Redesigning a two-helix minibinder against a YbhB/YbcL family protein

The target is a YbhB/YbcL family Raf kinase inhibitor-like protein from Galactobacillus timonensis, and the sequence used here may be one domain of it. The binder is a minibinder of 69 residues. Every structure and every binding outcome below is a computed prediction from modelled complexes of the two proteins; nothing has been measured.

Target sequence: MKITSDDLKNGVWDDSISHLTCGKNESPQLSIEPVNGAVSYAVYMLDPDGHDWEHWASIGSETEIVHGDNPGSYVGPYPPSGTHRYIIYVFALKKEIYDLPGSFDAPGNRIEEIRSALGPLTLDEGSLTGTFTRRKGVI

Starting design: MSEKASMIVYYFMVRLMEKGIDIVNEFEKKLKAAGFSEEETKKKKDEFIDIIEDLLEEAEKGLKKLASQ

Here is the predicted structure of the unmutated complex.
């Protein structure tokens, strides 16, 4: 499915979503294209440049997520150095679930493993890639 | 540096940054409670962020050395 965000401009995430001192640790706004038969949507944010760090894991029925709602578990981008990709993955699920695969705010959350674990329930998958850069004077 | 060593350095730099953010937020709170203006507080907070950033750079150098043994 298609995913868009008002907080993503020219491929760059807005400062407000970041956990760094330049930001407010506010979840990005998301518009998720509705999927026929979906009962729930699992939302992830993963950093493949930060050892597959899981920044967001949320489950819900809404396809419009308001900026700063922080559903589920959210900690915004805070790369120790350089420019990292922060990829939103959304899984449209045919069932409601309460335990999401992965470990929040920790490394080692490979997208292939999350996709495999959700696969039996997944009707459709979408992704949205943005970057965030740690700059001088920000921790 | 090995992939295992790289991940150890990365993990602890993330943890140190989290503690640095917490300490900066506490510093700001203490300045406000002591009666500093919003302008003075922001200026001192930004200076403290620069100090913490320098400490984090030195910590990263040390961690890389330790993890590469």
């Amino acid at each position: 499915m298609k995913i868009t965000s008002d907080d993503l401009k020219n491929g760059v995430w807005d400062d407000s979503i970041s956990h760094l001192t330049c930001g407010k640790n506010e979840s990005p706004q998301l518009s998720i294209e509705p999927v026929n038969g979906a009962v729930s949507y699992a939302v992830y944010m993963l950093d493949p440049d930060g050892h597959d760090w899981e920044h967001w894991a949320s489950i819900g029925s809404e396809t419009e997520i308001v900026h700063g709602d922080n559903p589920g578990s959210y900690v915004g981008p805070y790369p120790p150095s350089g420019t990292h990709r922060y990829i939103i993955y959304v899984f449209a699920l045919k069932k409601e679930i309460y335990d999401l695969p992965g470990s929040f705010d920790a490394p080692g959350n490979r997208i292939e493993e999350i996709r495999s674990a959700l696969g039996p329930l997944t009707l459709d998958e979408g992704s949205l890639t943005g970057t965030f850069t740690r700059r001088k004077g920000v921790i | 540096m090995s992939e295992k060593a790289s991940m150890i350095v990365y993990y602890f730099m993330v943890r140190l940054m989290e503690k640095g953010i917490d300490i900066v937020n506490e510093f700001e709170k203490k300045l406000k409670a002591a009666g500093f203006s919003e302008e003075e507080t922001k200026k001192k907070k930004d200076e403290f962020i620069d100090i913490i950033e320098d400490l984090l750079e030195e910590a990263e150098k040390g961690l890389k050395k330790l993890a590469s043994q």

Two binder helices make the interface. On helix 1, M7, Y10, Y11, M13, V14 and M17 lie along a target surface built from G50, H51, W53, Y78, P79, P80, H84 and P107. Near the end of that row, I21 meets H19 and I139. R15 forms a salt bridge with target D105, while E18 hydrogen-bonds to Y78 but also brings a like charge close to D105. On helix 2, I49, I52 and L56 gather around I139, and E53 pairs with R134 and hydrogen-bonds to the backbone of G137. The target side is thus rich in aromatic residues and prolines at one end, with a basic stretch, R134 to K136, at the other.

Each round changes the best design so far, called the baseline. A change is carried forward only if the predicted binding improves.

1. Round 1 makes one change, V14→K, in the middle of helix 1. For the V14→K variant, the interface with the target is predicted to bind better, so K14 enters the baseline. V14 sits against W53, Y78 and P80 of the target. K14 keeps all three contacts and adds a hydrogen bond to the backbone of Y78. R15 loses both its salt bridge and its hydrogen bond to D105, a cost the gain seems to outweigh. A likely reason is that lysine's long chain can cover the aromatic surface while its charged end stays in a polar setting.

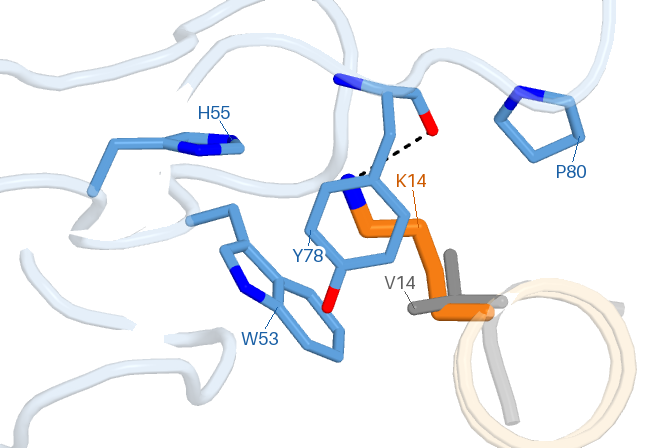
V14→K on the binder, with the old side chain in gray, the new one in orange and target residues W53, H55, Y78 and P80 in blue. Throughout, dashed lines are the polar contacts of just the one model drawn; only those that persist from model to model count as bonds in the text.

2. Round 2 combines four changes on helix 1: Y10→H, M13→I, E18→S and K19→A. It is this set that is being evaluated, and the resulting binder is predicted to be a tighter binder of the target than the baseline; all four are carried forward. H10 keeps Y10's contacts with G50, H51, W53 and P80, gives up H84, and gains a hydrogen bond to the backbone of G50. I13 still rests on P80. S18 only grazes H19 and Y78, and position 19 has no steady contact before or after. Removing E18's negative charge from the neighborhood of D105 may help, but the four changes arrive together and none can be credited alone.

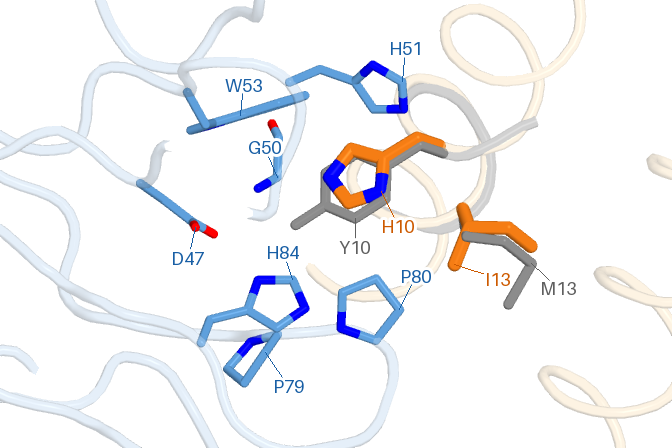
Y10→H and M13→I beside target residues D47, G50, H51, W53, P79, P80 and H84.

3. Round 3 tests M17→Y, further along helix 1. Our model suggests that M17→Y hinders recognition of the target, and the baseline keeps its methionine. M17 lies across Y78, P79 and P80. Y17 holds on to P80 alone of these and picks up R134 instead. The bulkier, more rigid ring probably fits this spot less well than the flexible methionine.

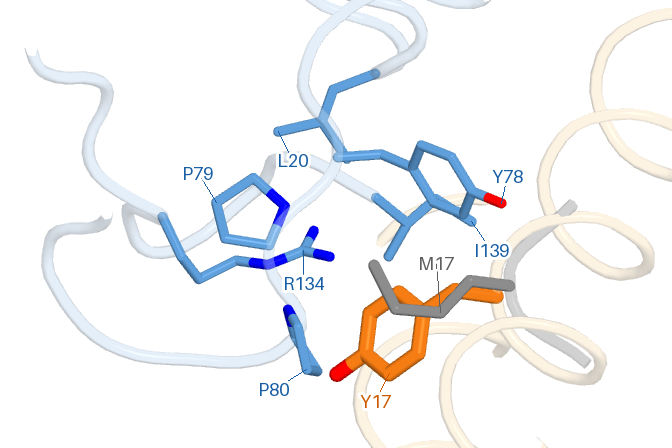
M17→Y beside target residues L20, Y78, P79, P80, R134 and I139.

4. Round 4 tests A67→M, near the end of helix 2. Model output for A67→M: essentially unaltered predicted binding to the target, so A67 stays. Neither side chain has a steady contact with the target. The larger, greasier methionine presumably has nothing on the target to cover here.

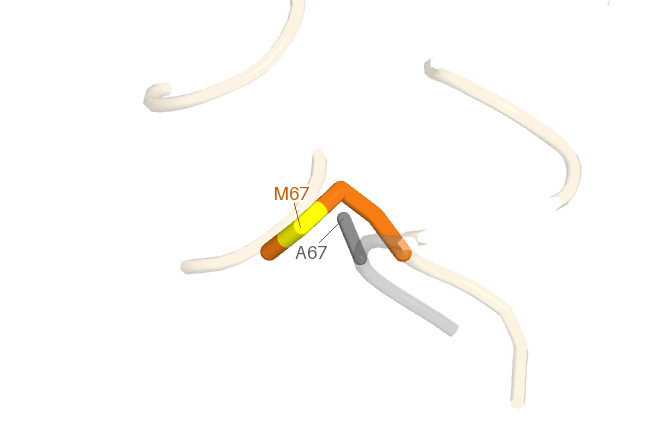
A67→M, with no target residue close enough to be drawn.

5. Round 5 tests K30→M, late in helix 1. Owing to K30→M, the complex is predicted to stay about as it was, and the baseline is unchanged. K30 makes no steady contact with the target, and neither does M30. Losing a positive charge this far from the interface appears to matter little to binding.

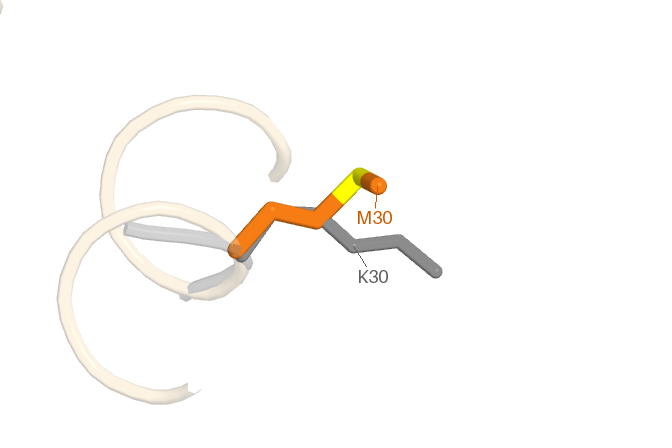
K30→M, with no target residue close enough to be drawn.

6. Round 6 makes four changes on helix 1: E3→K, K14→V, M17→L and S18→R. Together they are a large loss for predicted binding, and none is kept. E3 hydrogen-bonds to H51 of the target, and K3 has no steady contact. V14 touches the same W53, Y78 and P80 as K14. L17 keeps Y78 but trades P79 and P80 for L20 and I139. R18 looks productive on paper, with a salt bridge to D105, a hydrogen bond to H19 and contact with Y78, yet these do not rescue the design. One plausible contributor is the lost charge at position 14, though the set does not isolate it.

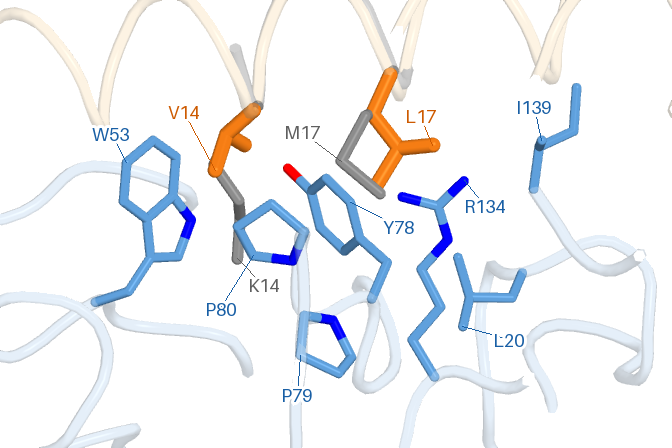
K14→V and M17→L beside target residues L20, W53, Y78, P79, P80, R134 and I139.

7. Round 7 also spreads four changes along helix 1: E3→L, S6→N, K14→M and I21→T. For this variant, the interface with the target is predicted to bind far worse, and the baseline stands. E3 and S6 both hydrogen-bond to H51, whereas L3 and N6 merely brush it. M14 retains contact with W53, Y78 and P80. I21 sits against H19, L20 and I139; T21 replaces those contacts with a hydrogen bond to the backbone of I139, while V24 newly reaches I139. The smaller, more polar threonine probably covers this greasy patch less well, but the loss belongs to the whole set.

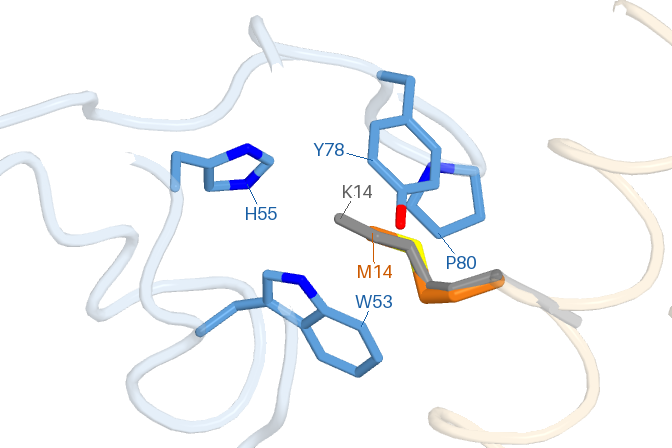
K14→M beside target residues W53, H55, Y78 and P80.

8. Round 8 changes both helices: H10→V, M17→V, G20→D and I49→Y. It is this combination that is being evaluated, and the resulting binder is predicted to be a far looser binder of the target than the baseline, which is retained. In the baseline, H10 bonds to the backbone of G50 and covers its neighbors, M17 lies on Y78, P79 and P80, G20 grazes I139, and I49 touches T21, V138 and I139. For the variant, the model cannot place the binder reliably, so the new contacts cannot be read and no single change can be blamed.

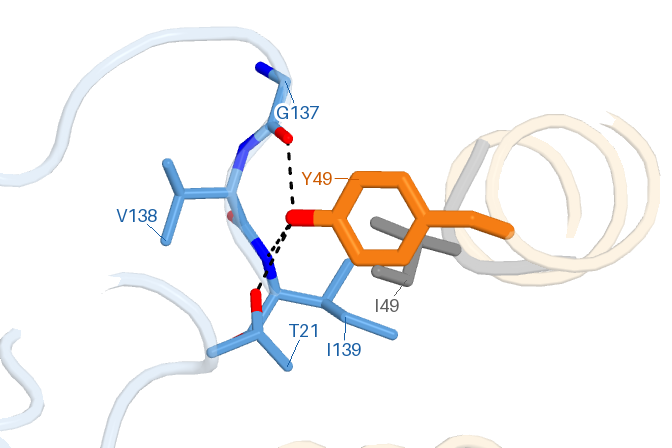
I49→Y beside target residues T21, G137, V138 and I139.

9. Round 9 returns to the middle of helix 1 with K14→A alone. Our model suggests that K14→A hinders recognition of the target, and lysine stays. K14 touches W53, Y78 and P80; A14 still meets W53 and Y78 but not P80. I13 also loses P80, while E53 gains contact with K136. Alanine is probably too short to cover what lysine covers, and it carries no charge.

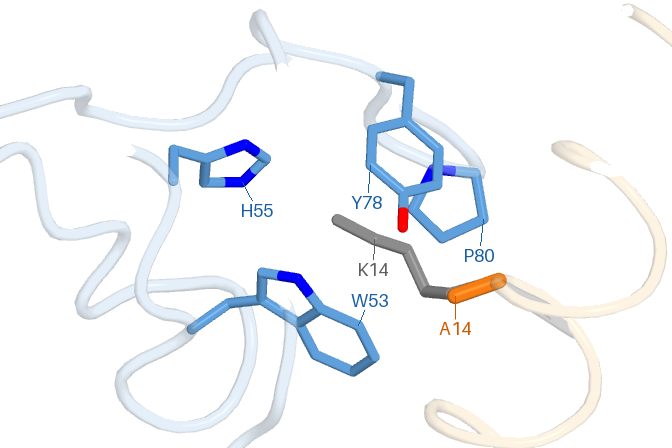
K14→A beside target residues W53, H55, Y78 and P80.

10. Round 10 tests M7→L, near the start of helix 1. Model output for M7→L: predicted binding to the target about the same, with M7 retained. Leucine rests on H51 and P107 just as methionine does, a swap between greasy side chains of similar size. S6 loses its hydrogen bond to H51 and M17 gains contact with R134, with little net effect.

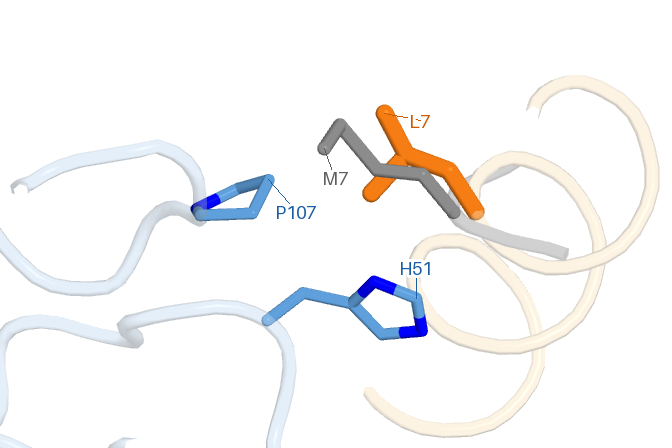
M7→L beside target residues H51 and P107.

11. Round 11 combines M7→F and G20→A on helix 1 with I49→Y and E53→P on helix 2. Owing to these four changes, the complex is predicted to weaken greatly, and all are dropped. F7 still covers H51 and P107, and A20 loses only a marginal touch on I139. Y49 keeps T21 and I139 but not V138. P53 still touches I139 but cannot replace E53's hydrogen bond to the backbone of G137. Proline also tends to disrupt a helix, which may add to the damage, though the set leaves this unproven.

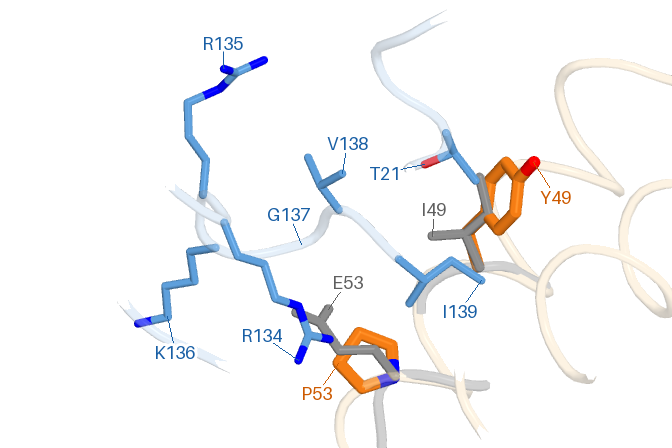
I49→Y and E53→P beside target residues T21, R134, R135, K136, G137, V138 and I139.

12. Round 12 tests H10→F by itself. H10→F is roughly binding-neutral in the prediction, so histidine remains. H10 hydrogen-bonds to the backbone of G50 and lies against G50, H51, W53 and P80. F10 loses that bond, keeps the four contacts and adds H84. K14 gains a hydrogen bond to the backbone of Y78, while S6 loses its bond to H51. Both side chains are aromatic, which may be why either is tolerated.

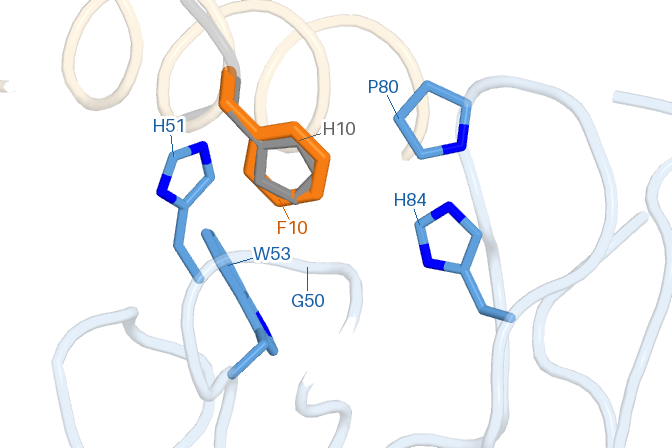
H10→F beside target residues G50, H51, W53, P80 and H84.

13. Round 13 puts a charge near the start of helix 1 with M7→E. For the M7→E variant, the interface with the target is predicted to bind about the same, and M7 stays. M7 touches H51 and P107; E7 keeps H51 and lets go of P107. Greasy contact with P107 seems to be worth little at this position.

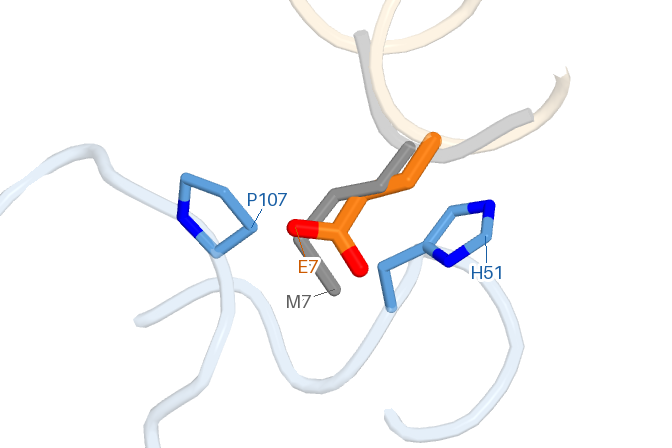
M7→E beside target residues H51 and P107.

14. Round 14 tests I52→Y on helix 2. It is I52→Y that is being evaluated, and the resulting binder is predicted to be about as tight a binder of the target as the baseline, which keeps isoleucine. Both side chains rest on I139. Elsewhere, K14 loses P80, and E53 swaps I139 for K136. Tyrosine's ring is probably greasy enough to cover I139 as isoleucine does.

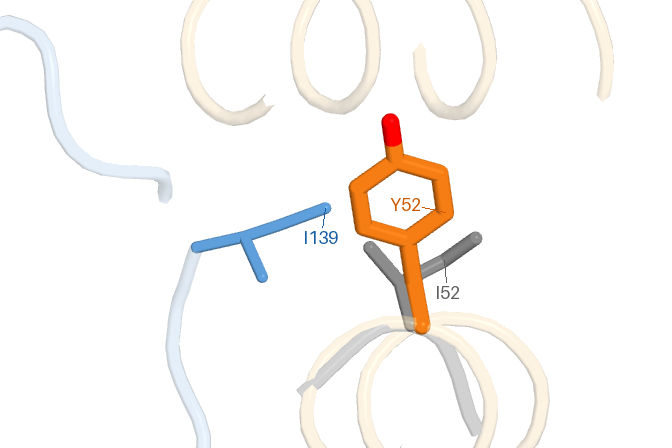
I52→Y beside target residue I139.

15. Round 15 combines M7→E and K14→V on helix 1 with D50→K and L55→E on helix 2. Our model suggests that this set severely hinders recognition of the target, and the baseline is left alone. E7 keeps H51 but loses P107, a change that is neutral alone in round 13. V14 retains K14's three contacts, D50's faint touch on G137 disappears, and position 55 has no steady contact either way. K50 brings positive charge toward a basic stretch of the target, which may hurt, but the contacts do not separate it from K14→V or L55→E.

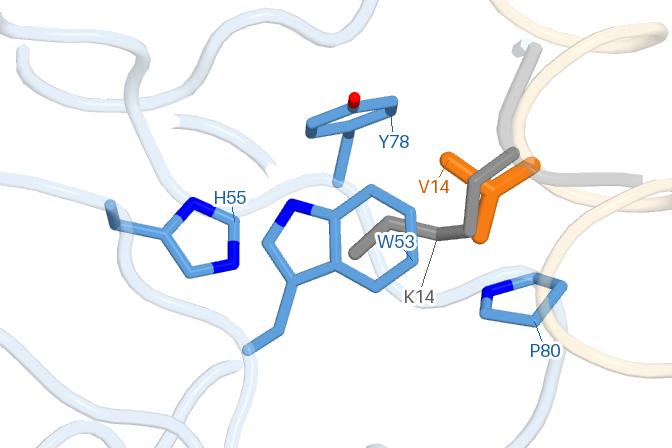
K14→V beside target residues W53, H55, Y78 and P80.

16. Round 16 makes four changes: Y11→Q on helix 1, and I49→L, D50→Q and E53→N on helix 2. Model output for the set: broadly unaltered predicted binding to the target, so nothing is carried forward. Q11 still meets W53 and P107. L49 keeps T21, V138 and I139 and adds G137, while Q50 loses a faint touch on G137. E53 bonds to the backbone of G137 and touches I139; N53 instead bonds to R134 and to the backbone of V138. Asparagine is also polar, which may let it stand in for glutamate here.

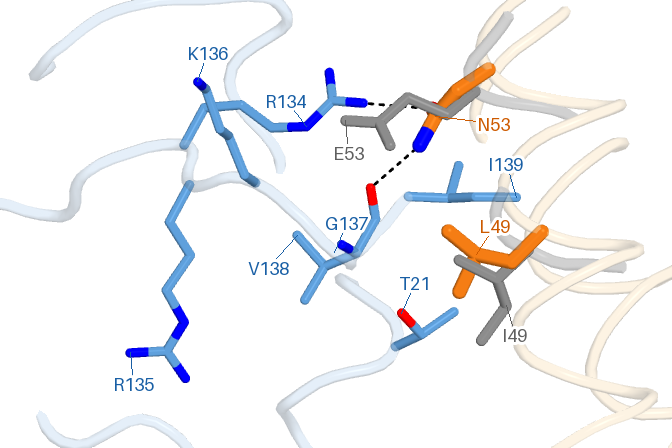
I49→L and E53→N beside target residues T21, R134, R135, K136, G137, V138 and I139.

17. Round 17 combines K14→R on helix 1 with I49→L, I52→T and E53→V on helix 2. Owing to these changes, the complex is predicted to weaken greatly, and the baseline holds. R14 keeps W53, Y78 and P80 and adds a salt bridge to D47 and a hydrogen bond to H55. On helix 2, L49 keeps only I139, T52 still touches I139, and V53 does too but gives up the hydrogen bond to the backbone of G137. Valine's lack of polarity may be part of the problem, although the combination cannot prove it.

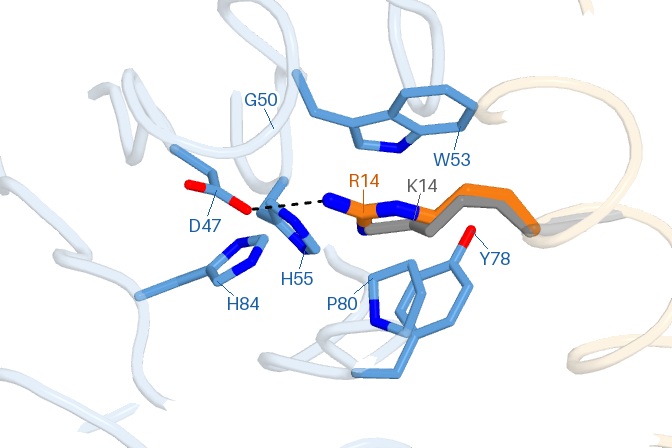
K14→R beside target residues D47, G50, W53, H55, Y78, P80 and H84.

18. Round 18 combines K14→V and M17→L on helix 1 with D50→Q and E53→D on helix 2. Together these changes are a loss for predicted binding, and none is adopted. V14 keeps all of K14's contacts. L17 holds Y78 but exchanges P79 and P80 for L20 and I139. Q50 grazes G137 as D50 does, and D53 keeps E53's contacts while adding a salt bridge to R134. The loss of lysine's charge at position 14 may again contribute, since the extra salt bridge does not make up the difference.

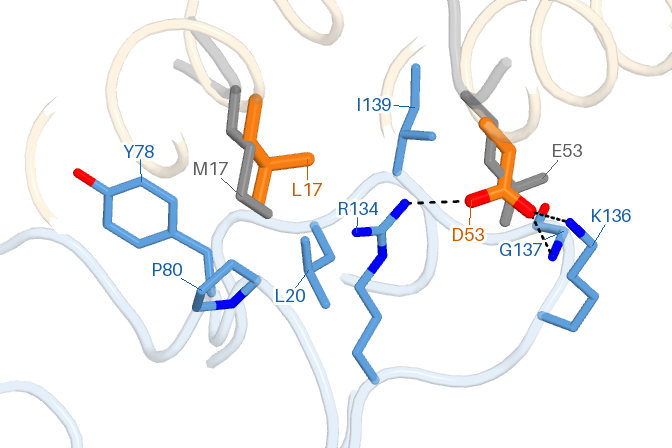
M17→L and E53→D beside target residues L20, Y78, P80, R134, K136, G137 and I139.

The best design overall is the one from round 2. It differs from the start by Y10→H, M13→I, V14→K, E18→S and K19→A, and is predicted to bind far better than the starting design.

Final design: MSEKASMIVHYFIKRLMSAGIDIVNEFEKKLKAAGFSEEETKKKKDEFIDIIEDLLEEAEKGLKKLASQ

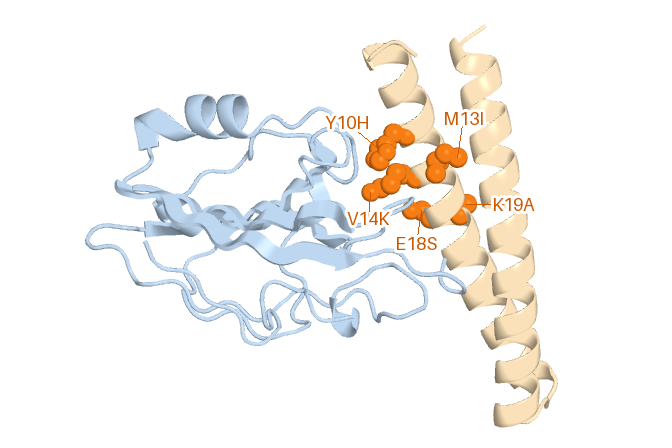
The whole final complex, with the target in pale blue, the binder in pale orange and the side chains that differ from the start as orange spheres.

What the predictions favor for this target is a helix 1 that covers W53, Y78 and P80 with a long, positively charged side chain at position 14. Lysine does better than valine and alanine in single changes, and every set that replaces it with valine, methionine or arginine fares worse, though those sets include other changes. Position 17 favors flexible methionine over tyrosine; leucine and valine appear only in losing sets. Position 10 accepts histidine or phenylalanine, so an aromatic ring there looks more important than the bond to G50. Position 7 is permissive, taking methionine, leucine or glutamate.

On helix 2, position 52 should cover I139, and isoleucine or tyrosine will do. Position 53 appears to suit a polar side chain facing the R134 to V138 stretch: asparagine is tolerated within a neutral set, while valine and proline occur only in heavy losses. Position 49 is best kept greasy, with isoleucine the safe choice, leucine giving mixed results and tyrosine seen only in failing sets. The predictions also advise against trading I21 for a small polar residue, with the caution that this was tried only in company. Finally, extra salt bridges are no guarantee: several losing designs gain one. Changes far from the interface, at positions 30 and 67, do little for predicted binding.